Engineer: Which surface of the target does the binder cover? The target is the copper chaperone PCu(A)C from an unclassified Bordetella, possibly just one domain of it, and the design is a 73-residue minibinder.

Target sequence: MKQAIMLAGLLALPAAAAYAQGGGMPGMSPSATMHDMAPSQASAAPENVSIQGCWIRLLPGGAPSAGYFTVENSGNEPVSLVGVHTDAFGMAMLHQTRKDSKGMMGMSPVSDVPVPPKGRLAFAPGGYHVMLEKPTRPLHAGDKVALTLRLGGNRMLRTQCEARSPASAAK

Starting binder: GLEALKEEFEKIEAIVERQIPAMEELERNGKIPESSLDKKVNGISILELQLMFDRLDMLAAKIAALEEAEANQ

The predicted pose of the binder on its target:
């Protein structure tokens, strides 16, 4: 009685062992080589970060134009803007207007603009902006211009911006 | 107050309106300054011009907000 049960269990084991010779090395589980698709193939826009209200102050006469918008970060992690691109201008860069220690106003490029978790950051006249130079085509008030913002971690956000005449021309 | 904001807007506006034809002349002549905020046109630097346009946009937004608030009272 007792030994007859053990023989039935042993029959199953020898067959499984004999077929383990293929690619079925114990440490070479195929799942160890197949799981975890690289995040780089997921080119989807980040769900927790958005751009609102984008507009461009168009300046005539070859003077640099400026882009403005609000960034909203609804996520739990800080997010940084680290670059910008557009086909509508030959040069685009993140820029900041600020006072120096002597109270003099200046402008300089910035390489990293942090947006806090659960926060927002305005690009507005007198502060952060996108500096835009050398239009690649004629642009007029009312035109839509695509900007692509580069985030940390090689993520991208695309937004449509309305080109506007400067406030002095609105009179 | 609103009156003071409008007065400042008009003063700065008069300056930038004189600058625009000078910038357009440079563009026509192929002499557009390359990313040099210190470059002067008609005695005003590109930096100063950018700051003036920034101030005009800020003033226009403030004036519009105050006028809208008064109209809604």
């Amino acid at each position: 009685m007792k030994q007859a049960i053990m023989l039935a269990g042993l029959l199953a084991l020898p067959a499984a062992a004999a077929y383990a010779q293929g690619g079925g090395m114990p440490g070479m589980s195929p799942s160890a080589t197949m799981h975890d698709m690289a995040p780089s193939q997921a080119s989807a826009a980040p769900e927790n970060v958005s751009i609102q209200g984008c507009w461009i102050r168009l300046l005539p006469g070859g003077a640099p134009s400026a882009g403005y918008f609000t960034v909203e970060n609804s996520g739990n992690e800080p997010v940084s803007l680290v670059g910008v691109h557009t086909d509508a201008f030959g040069m685009a860069m993140l820029h900041q207007t600020r006072k120096d220690s002597k109270g003099m106003m200046g402008m300089s490029p910035v390489s990293d603009v942090p947006v806090p978790p659960k926060g927002r950051l305005a690009f507005a006249p007198g502060g952060y902006h996108v500096m835009l130079e050398k239009p690649t085509r004629p642009l007029h008030a009312g035109d839509k211009v695509a900007l692509t913002l580069r985030l940390g971690g090689n993520r991208m956000l695309r937004t449509q911006c309305e080109a506007r005449s400067p406030a002095s021309a609105a009179k | 107050g609103l009156e003071a904001l409008k007065e400042e807007f008009e003063k700065i506006e008069a300056i930038v309106e004189r600058q625009i034809p000078a910038m357009e002349e440079l563009e026509r002549n192929g002499k557009i300054p390359e990313s040099s905020l210190d470059k002067k046109v008609n005695g005003i630097s590109i930096l100063e011009l950018q700051l003036m346009f920034d101030r005009l946009d800020m003033l226009a937004a403030k004036i519009a907000a105050l006028e809208e608030a008064e109209a809604n009272q």

Analyst: It covers several strands and their neighboring loops. The binder's first helix meets the target loop around Pro60, while its second crosses the target's Arg57, Met107 and Pro125. Every structure and binding outcome we discuss is a computational prediction, not a measurement.

Engineer: Call the best design so far the template, and judge each step against it. What's the predicted binding outcome of the swap Glu24Ser?

Analyst: No meaningful shift, so the template stays. Glu24, in the first helix, only grazes the target's Pro60 and Gly61, and serine still brushes Gly61. Such marginal contact probably contributes little.

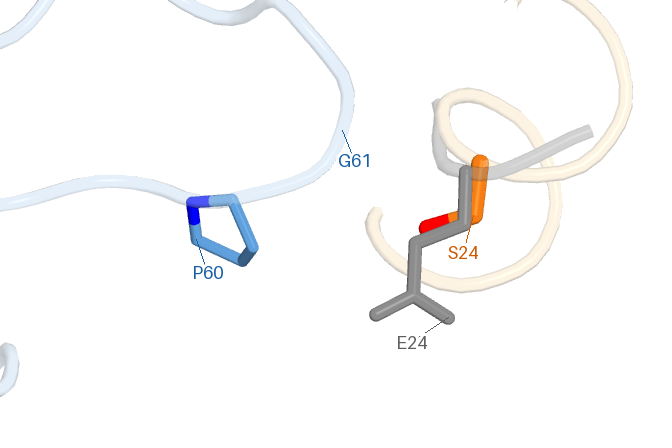
Glu24Ser near the target's Pro60 and Gly61, with the old side chain gray, the new one orange and target residues blue. Here and below, any dashes link polar atoms that lie close in one sampled model; the text counts only contacts that most of the models share.

Engineer: Would you expect Ile46Phe to help this binder engage the target?

Analyst: Yes, it should help, and it becomes the template. In the second helix, isoleucine rests on the target's Pro64, whereas phenylalanine covers Gly62 and Ala63 too. A flat ring plausibly suits a loop whose small residues leave the backbone exposed. The binder's first helix also gains contacts with the target's Pro60 and Pro166, although its Glu27 loses a hydrogen bond to Gly61.

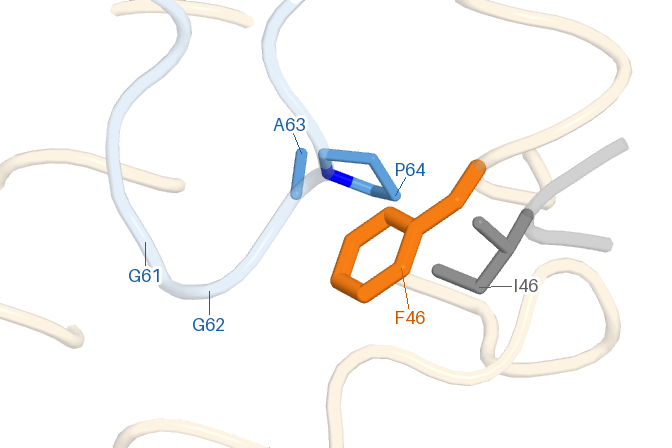
Ile46Phe beside the target loop from Gly61 to Pro64.

Engineer: Which better describes Gln50Glu/Asp57Glu: a stronger binder than the template, or a weaker one?

Analyst: A weaker one, by prediction. Both sit in the second helix. Position 50 trades a hydrogen bond to the target's Pro64 backbone for a salt bridge and a backbone hydrogen bond with its Arg57. The binder's Glu57 keeps aspartate's contacts with the target's Arg57 and Pro125. This pair alone can't tell us which swap is responsible.

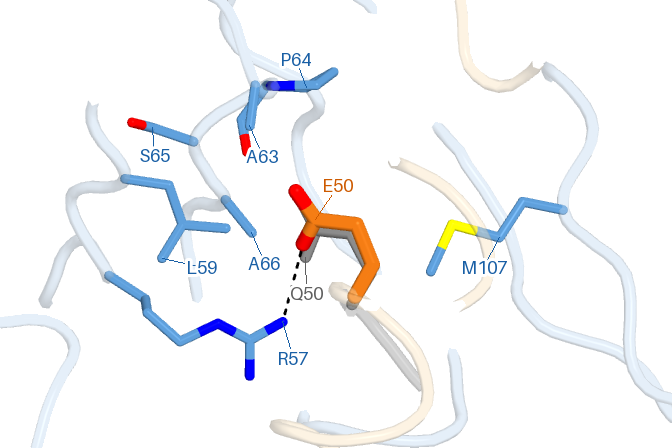
Gln50Glu, one swap of the pair, with the target's Arg57, Pro64 and Met107.

Engineer: Is Gln50Glu alone predicted to strengthen or weaken binding?

Analyst: To weaken it, so we keep glutamine. Glutamate still touches the target's Met107 and forms a salt bridge with Arg57, but loses the bond to Pro64. Glutamine's amide can donate a hydrogen to a backbone carbonyl, which a carboxylate cannot. In this template, the new charge pair apparently fails to repay that loss.

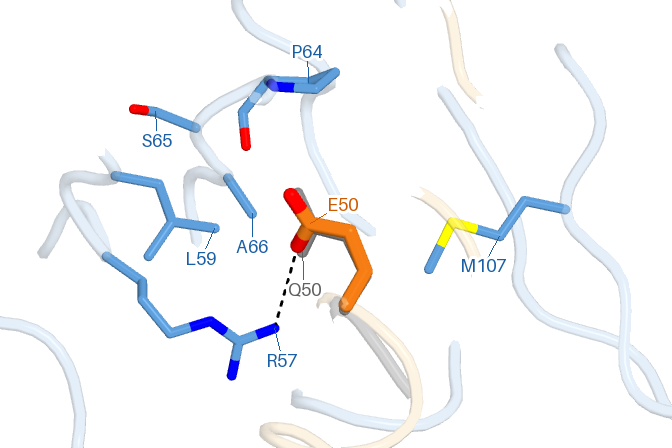
Gln50Glu among the target's Arg57, Pro64 and Met107.

Engineer: Would Phe53Gly disrupt binding?

Analyst: Yes, binding is predicted to suffer. Phe53, midway along the second helix, lies against the target's Arg57, Leu59 and Pro166. Glycine offers only a backbone hydrogen bond to Arg57, and the binder's Ile20 leaves Pro166. Glycine also forms helices poorly, so having no side chain at all may loosen this stretch.

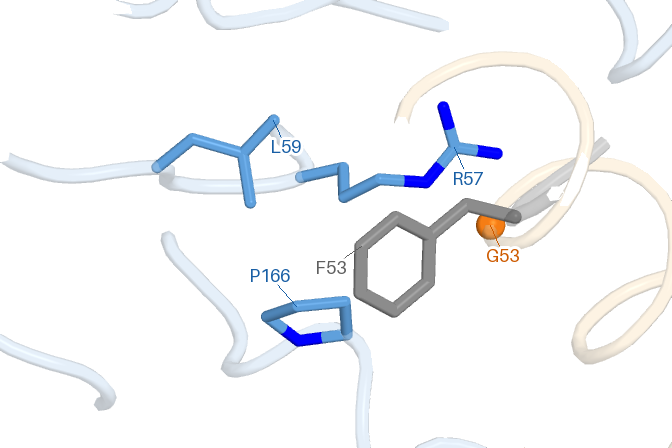
Phe53Gly facing the target's Arg57, Leu59 and Pro166.

Engineer: Is predicted binding better after Pro33Ile/Ala61Asp, or not?

Analyst: Not better; it's worse. Position 33, in the binder's connecting loop, skims the target's Gly61 and Gly62 with either side chain. Position 61, in the second helix, has no lasting target contact before or after. The contacts don't explain the decline.

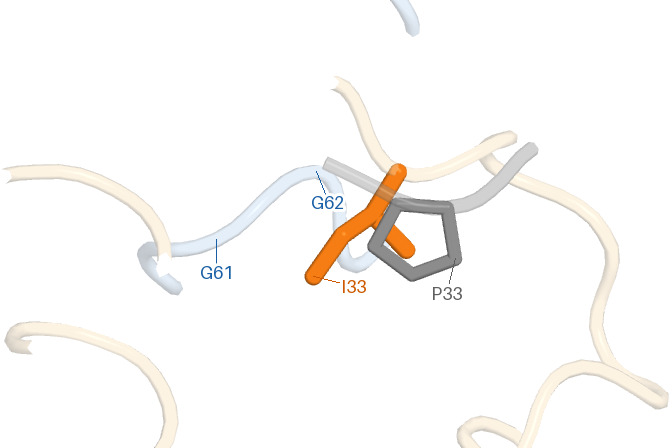
Pro33Ile, one swap of the pair, near the target's Gly61 and Gly62.

Engineer: What's the computed outcome of Gln50Leu/Asp57Leu?

Analyst: A reduction in binding. Leu50 touches the target's Pro64, Met107 and Met131, and Leu57 touches its Trp55, Pro125 and Ala169. That nonpolar coverage costs both the hydrogen bond to Pro64 and the salt bridge to the target's Arg57. I infer that it doesn't replace those polar links, though neither leucine can be blamed separately.

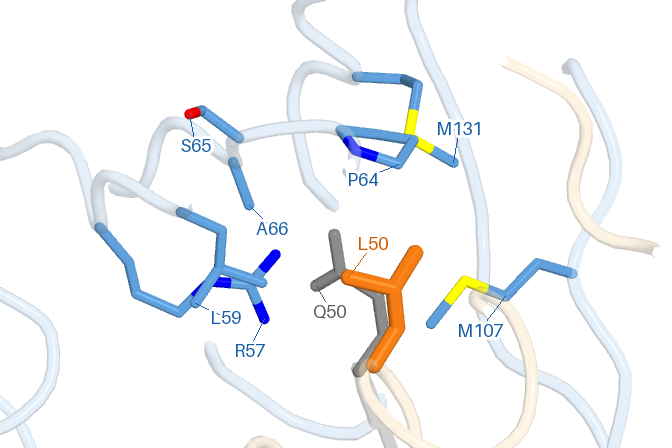
Gln50Leu, one swap of the pair, with the target's Arg57, Pro64, Met107 and Met131.

Engineer: Would you expect Leu47Tyr to help engagement?

Analyst: No, it should hinder it. Leu47, in the second helix, sits against the target's Met107. Tyrosine keeps that contact and adds a hydrogen bond to the same residue's backbone. However, the binder's Arg55 now approaches the target's Lys99, and repulsion between those positive charges may offset the gain.

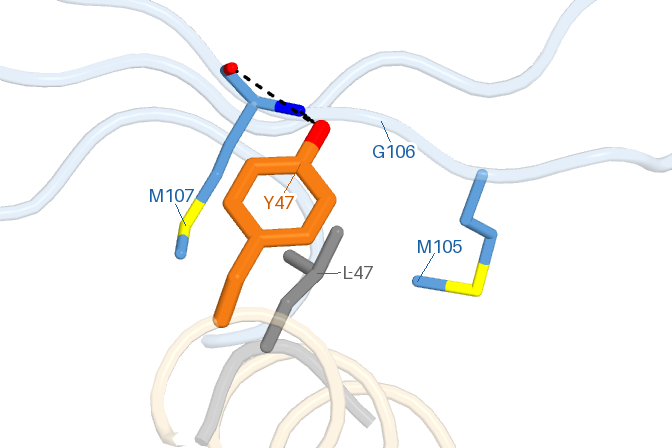
Leu47Tyr beside the target's Met105, Gly106 and Met107.

Engineer: Is the Leu49Pro variant a stronger binder than the template, or a weaker one?

Analyst: Much weaker, in the prediction. Leu49 contacts the target's Leu59, but with proline the binder has no reliable placement, so I can't describe new contacts. Proline lacks the backbone hydrogen that a helix needs, and probably distorts the second helix, which carries most of the interface.

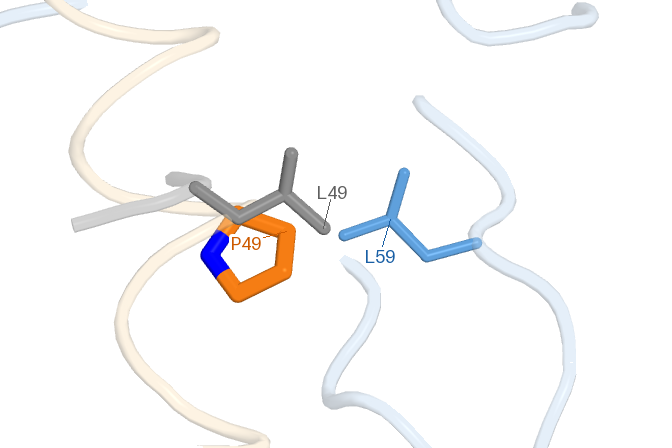
Leu49Pro with the target's Leu59.

Engineer: Is Met23Leu/Ala60Arg predicted to strengthen or weaken binding?

Analyst: To strengthen it, and both swaps enter the template. In the first helix, leucine keeps methionine's contact with the target's Pro60 but gives up Ala63. In the second, alanine hardly reaches the target's Ala170, whereas arginine lies against Ala169. Its long side chain may extend the interface, or leucine may fit more neatly; the credit belongs to the pair.

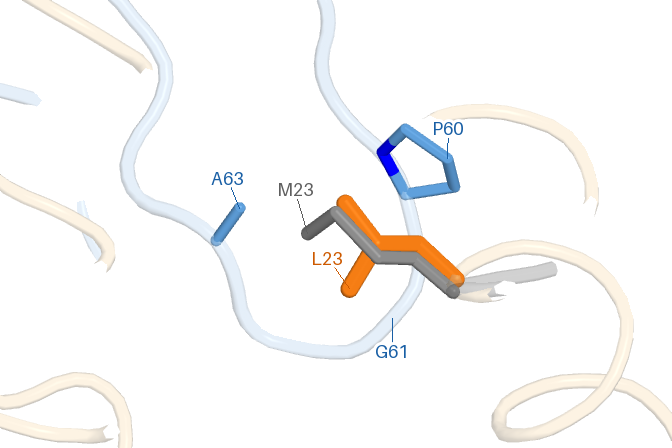
Met23Leu, one swap of the pair, near the target's Pro60, Gly61 and Ala63.

Engineer: Would Phe53Ala disrupt binding?

Analyst: No, modelled binding looks undisturbed, and the template keeps phenylalanine. Alanine gives up the target's Leu59 and Pro166, but touches Arg57 and makes a backbone hydrogen bond to it. The binder's Gln50 and Asp54 gain polar links to that arginine, and Asp54 also bonds to the target's Tyr68. These may compensate for the ring. Alanine favors helices too, which could explain why it fares better than glycine did on the earlier template.

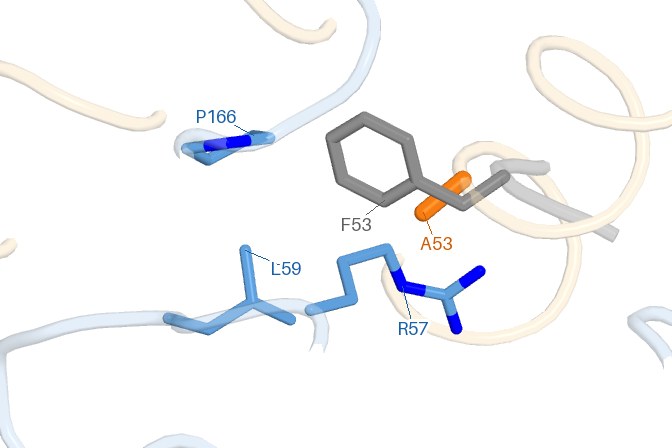
Phe53Ala opposite the target's Arg57, Leu59 and Pro166.

Engineer: Is predicted binding better after Phe53Trp, or not?

Analyst: No, it's far worse. Tryptophan touches the same target residues as phenylalanine: Arg57, Leu59 and Pro166. The binder gains polar links elsewhere, while its Ile20 loses the target's Pro60. The larger ring may crowd the site, but the contacts don't account for so large a drop.

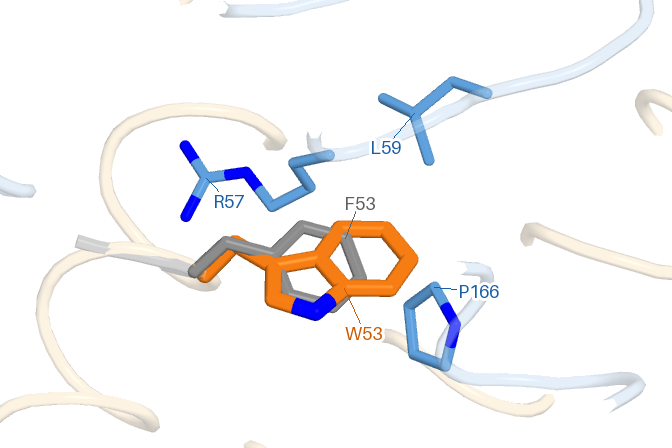
Phe53Trp against the target's Arg57, Leu59 and Pro166.

Engineer: What's the predicted outcome of Glu34Asp/Gln50Glu?

Analyst: No meaningful shift, so neither is kept. In the binder's loop, Glu34 has no stable contact, and aspartate just brushes the target's Gly62. Glu50 again exchanges the Pro64 hydrogen bond for a salt bridge with the target's Arg57, but here stays against Pro64, as does the binder's Ser35. Its earlier cost seems to depend on context, and both the template and the accompanying swap differ now.

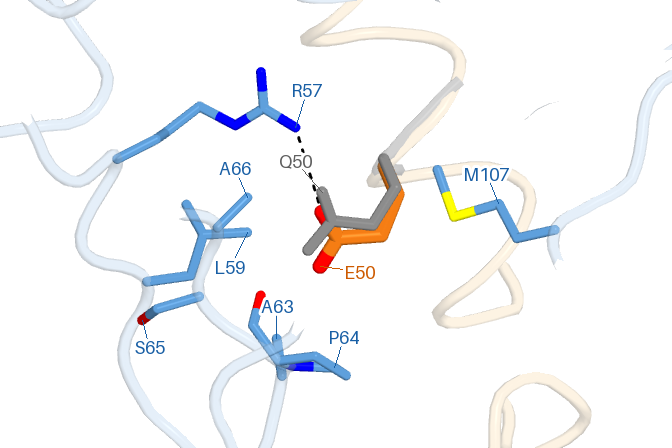
Gln50Glu, one swap of the pair, beside the target's Arg57, Pro64 and Met107.

Engineer: Would you expect Lys11Arg to help engagement?

Analyst: No, predicted engagement seems unaffected, and the template stands. This first-helix position stays positive and makes no consistent target contact either way. The binder's Leu47 slips off the target's Gly106 without evident cost.

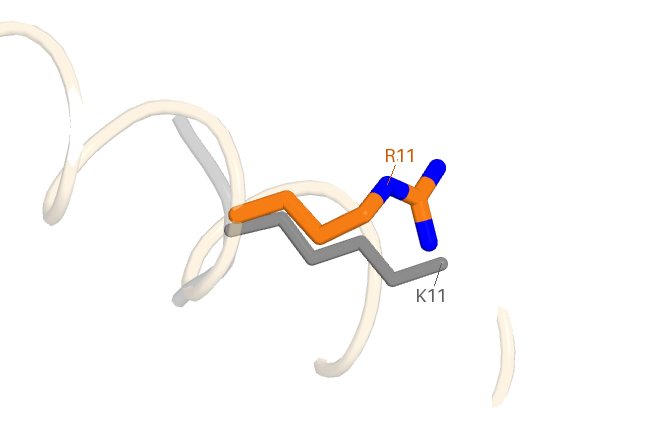
Lys11Arg, with no target residue close enough to be drawn.

Engineer: Which better describes Phe46Asn/Phe53Asp: a stronger binder or a weaker one?

Analyst: A far weaker one, as modelled. Asn46 retains the target's Ala63 and Pro64 but loses Gly62. Asp53 leaves Leu59, forms a salt bridge with the target's Arg57 and hydrogen-bonds to its Ala167 and Ser168 backbones. Meanwhile, the binder's Asp57 loses its salt bridge and Gln50 its bond to Pro64. Burying polar groups in place of rings may be costly, though the two effects can't be separated.

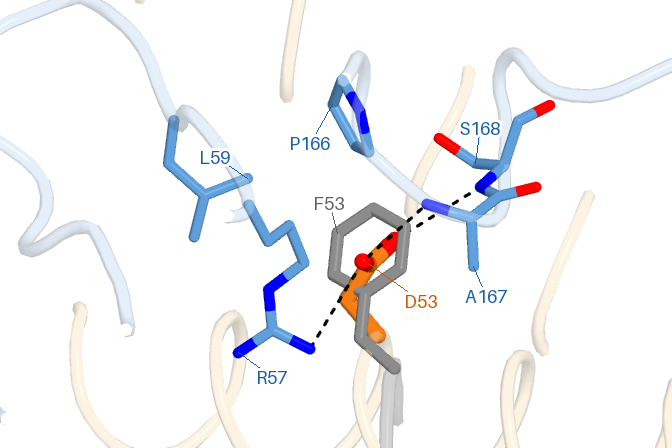
Phe53Asp, one swap of the pair, among the target's Arg57, Leu59, Pro166, Ala167 and Ser168.

Engineer: Which design comes out best overall?

Analyst: The one carrying Met23Leu/Ile46Phe/Ala60Arg. It is predicted to bind far better than the start, with a confidently modelled interface.

Its sequence: GLEALKEEFEKIEAIVERQIPALEELERNGKIPESSLDKKVNGISFLELQLMFDRLDMLRAKIAALEEAEANQ

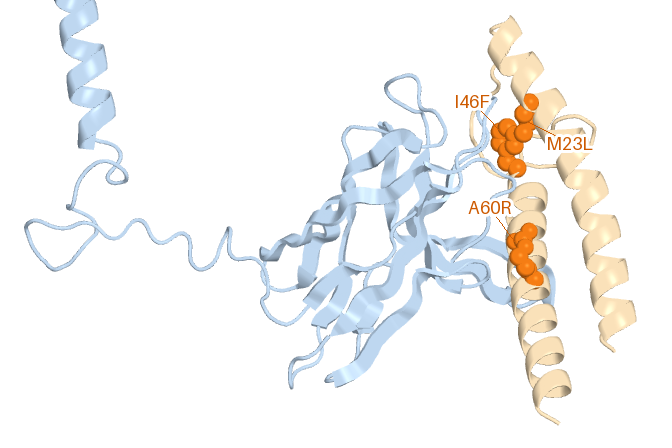
The whole final complex, with the target pale blue, the binder pale orange and side chains that differ from the start as orange spheres.

Engineer: So what does this target want from a binder?

Analyst: The predictions favor nonpolar cover for its loops. That means an aromatic ring at binder position 46 over the target's Gly62 to Pro64, the binder's Ile20 and Leu23 against Pro60, and leucines at 47 and 51 against the target's Met107 and Met105. Leu23 is supported together with Arg60, which reaches the target's Ala169.

They also favor a polar center: the binder's Gln50 bonded to the target's Pro64 backbone, Asp54 to its Gly126 backbone, and Asp57 paired with its Arg57. Binder position 53 accepts phenylalanine or alanine.

They argue against glycine or tryptophan at 53, proline at 49, tyrosine at 47, leucines at both 50 and 57, and polar replacements for both interface rings. Glutamate at 50 is neutral at best, so an extra salt bridge alone is no reason to expect tighter binding.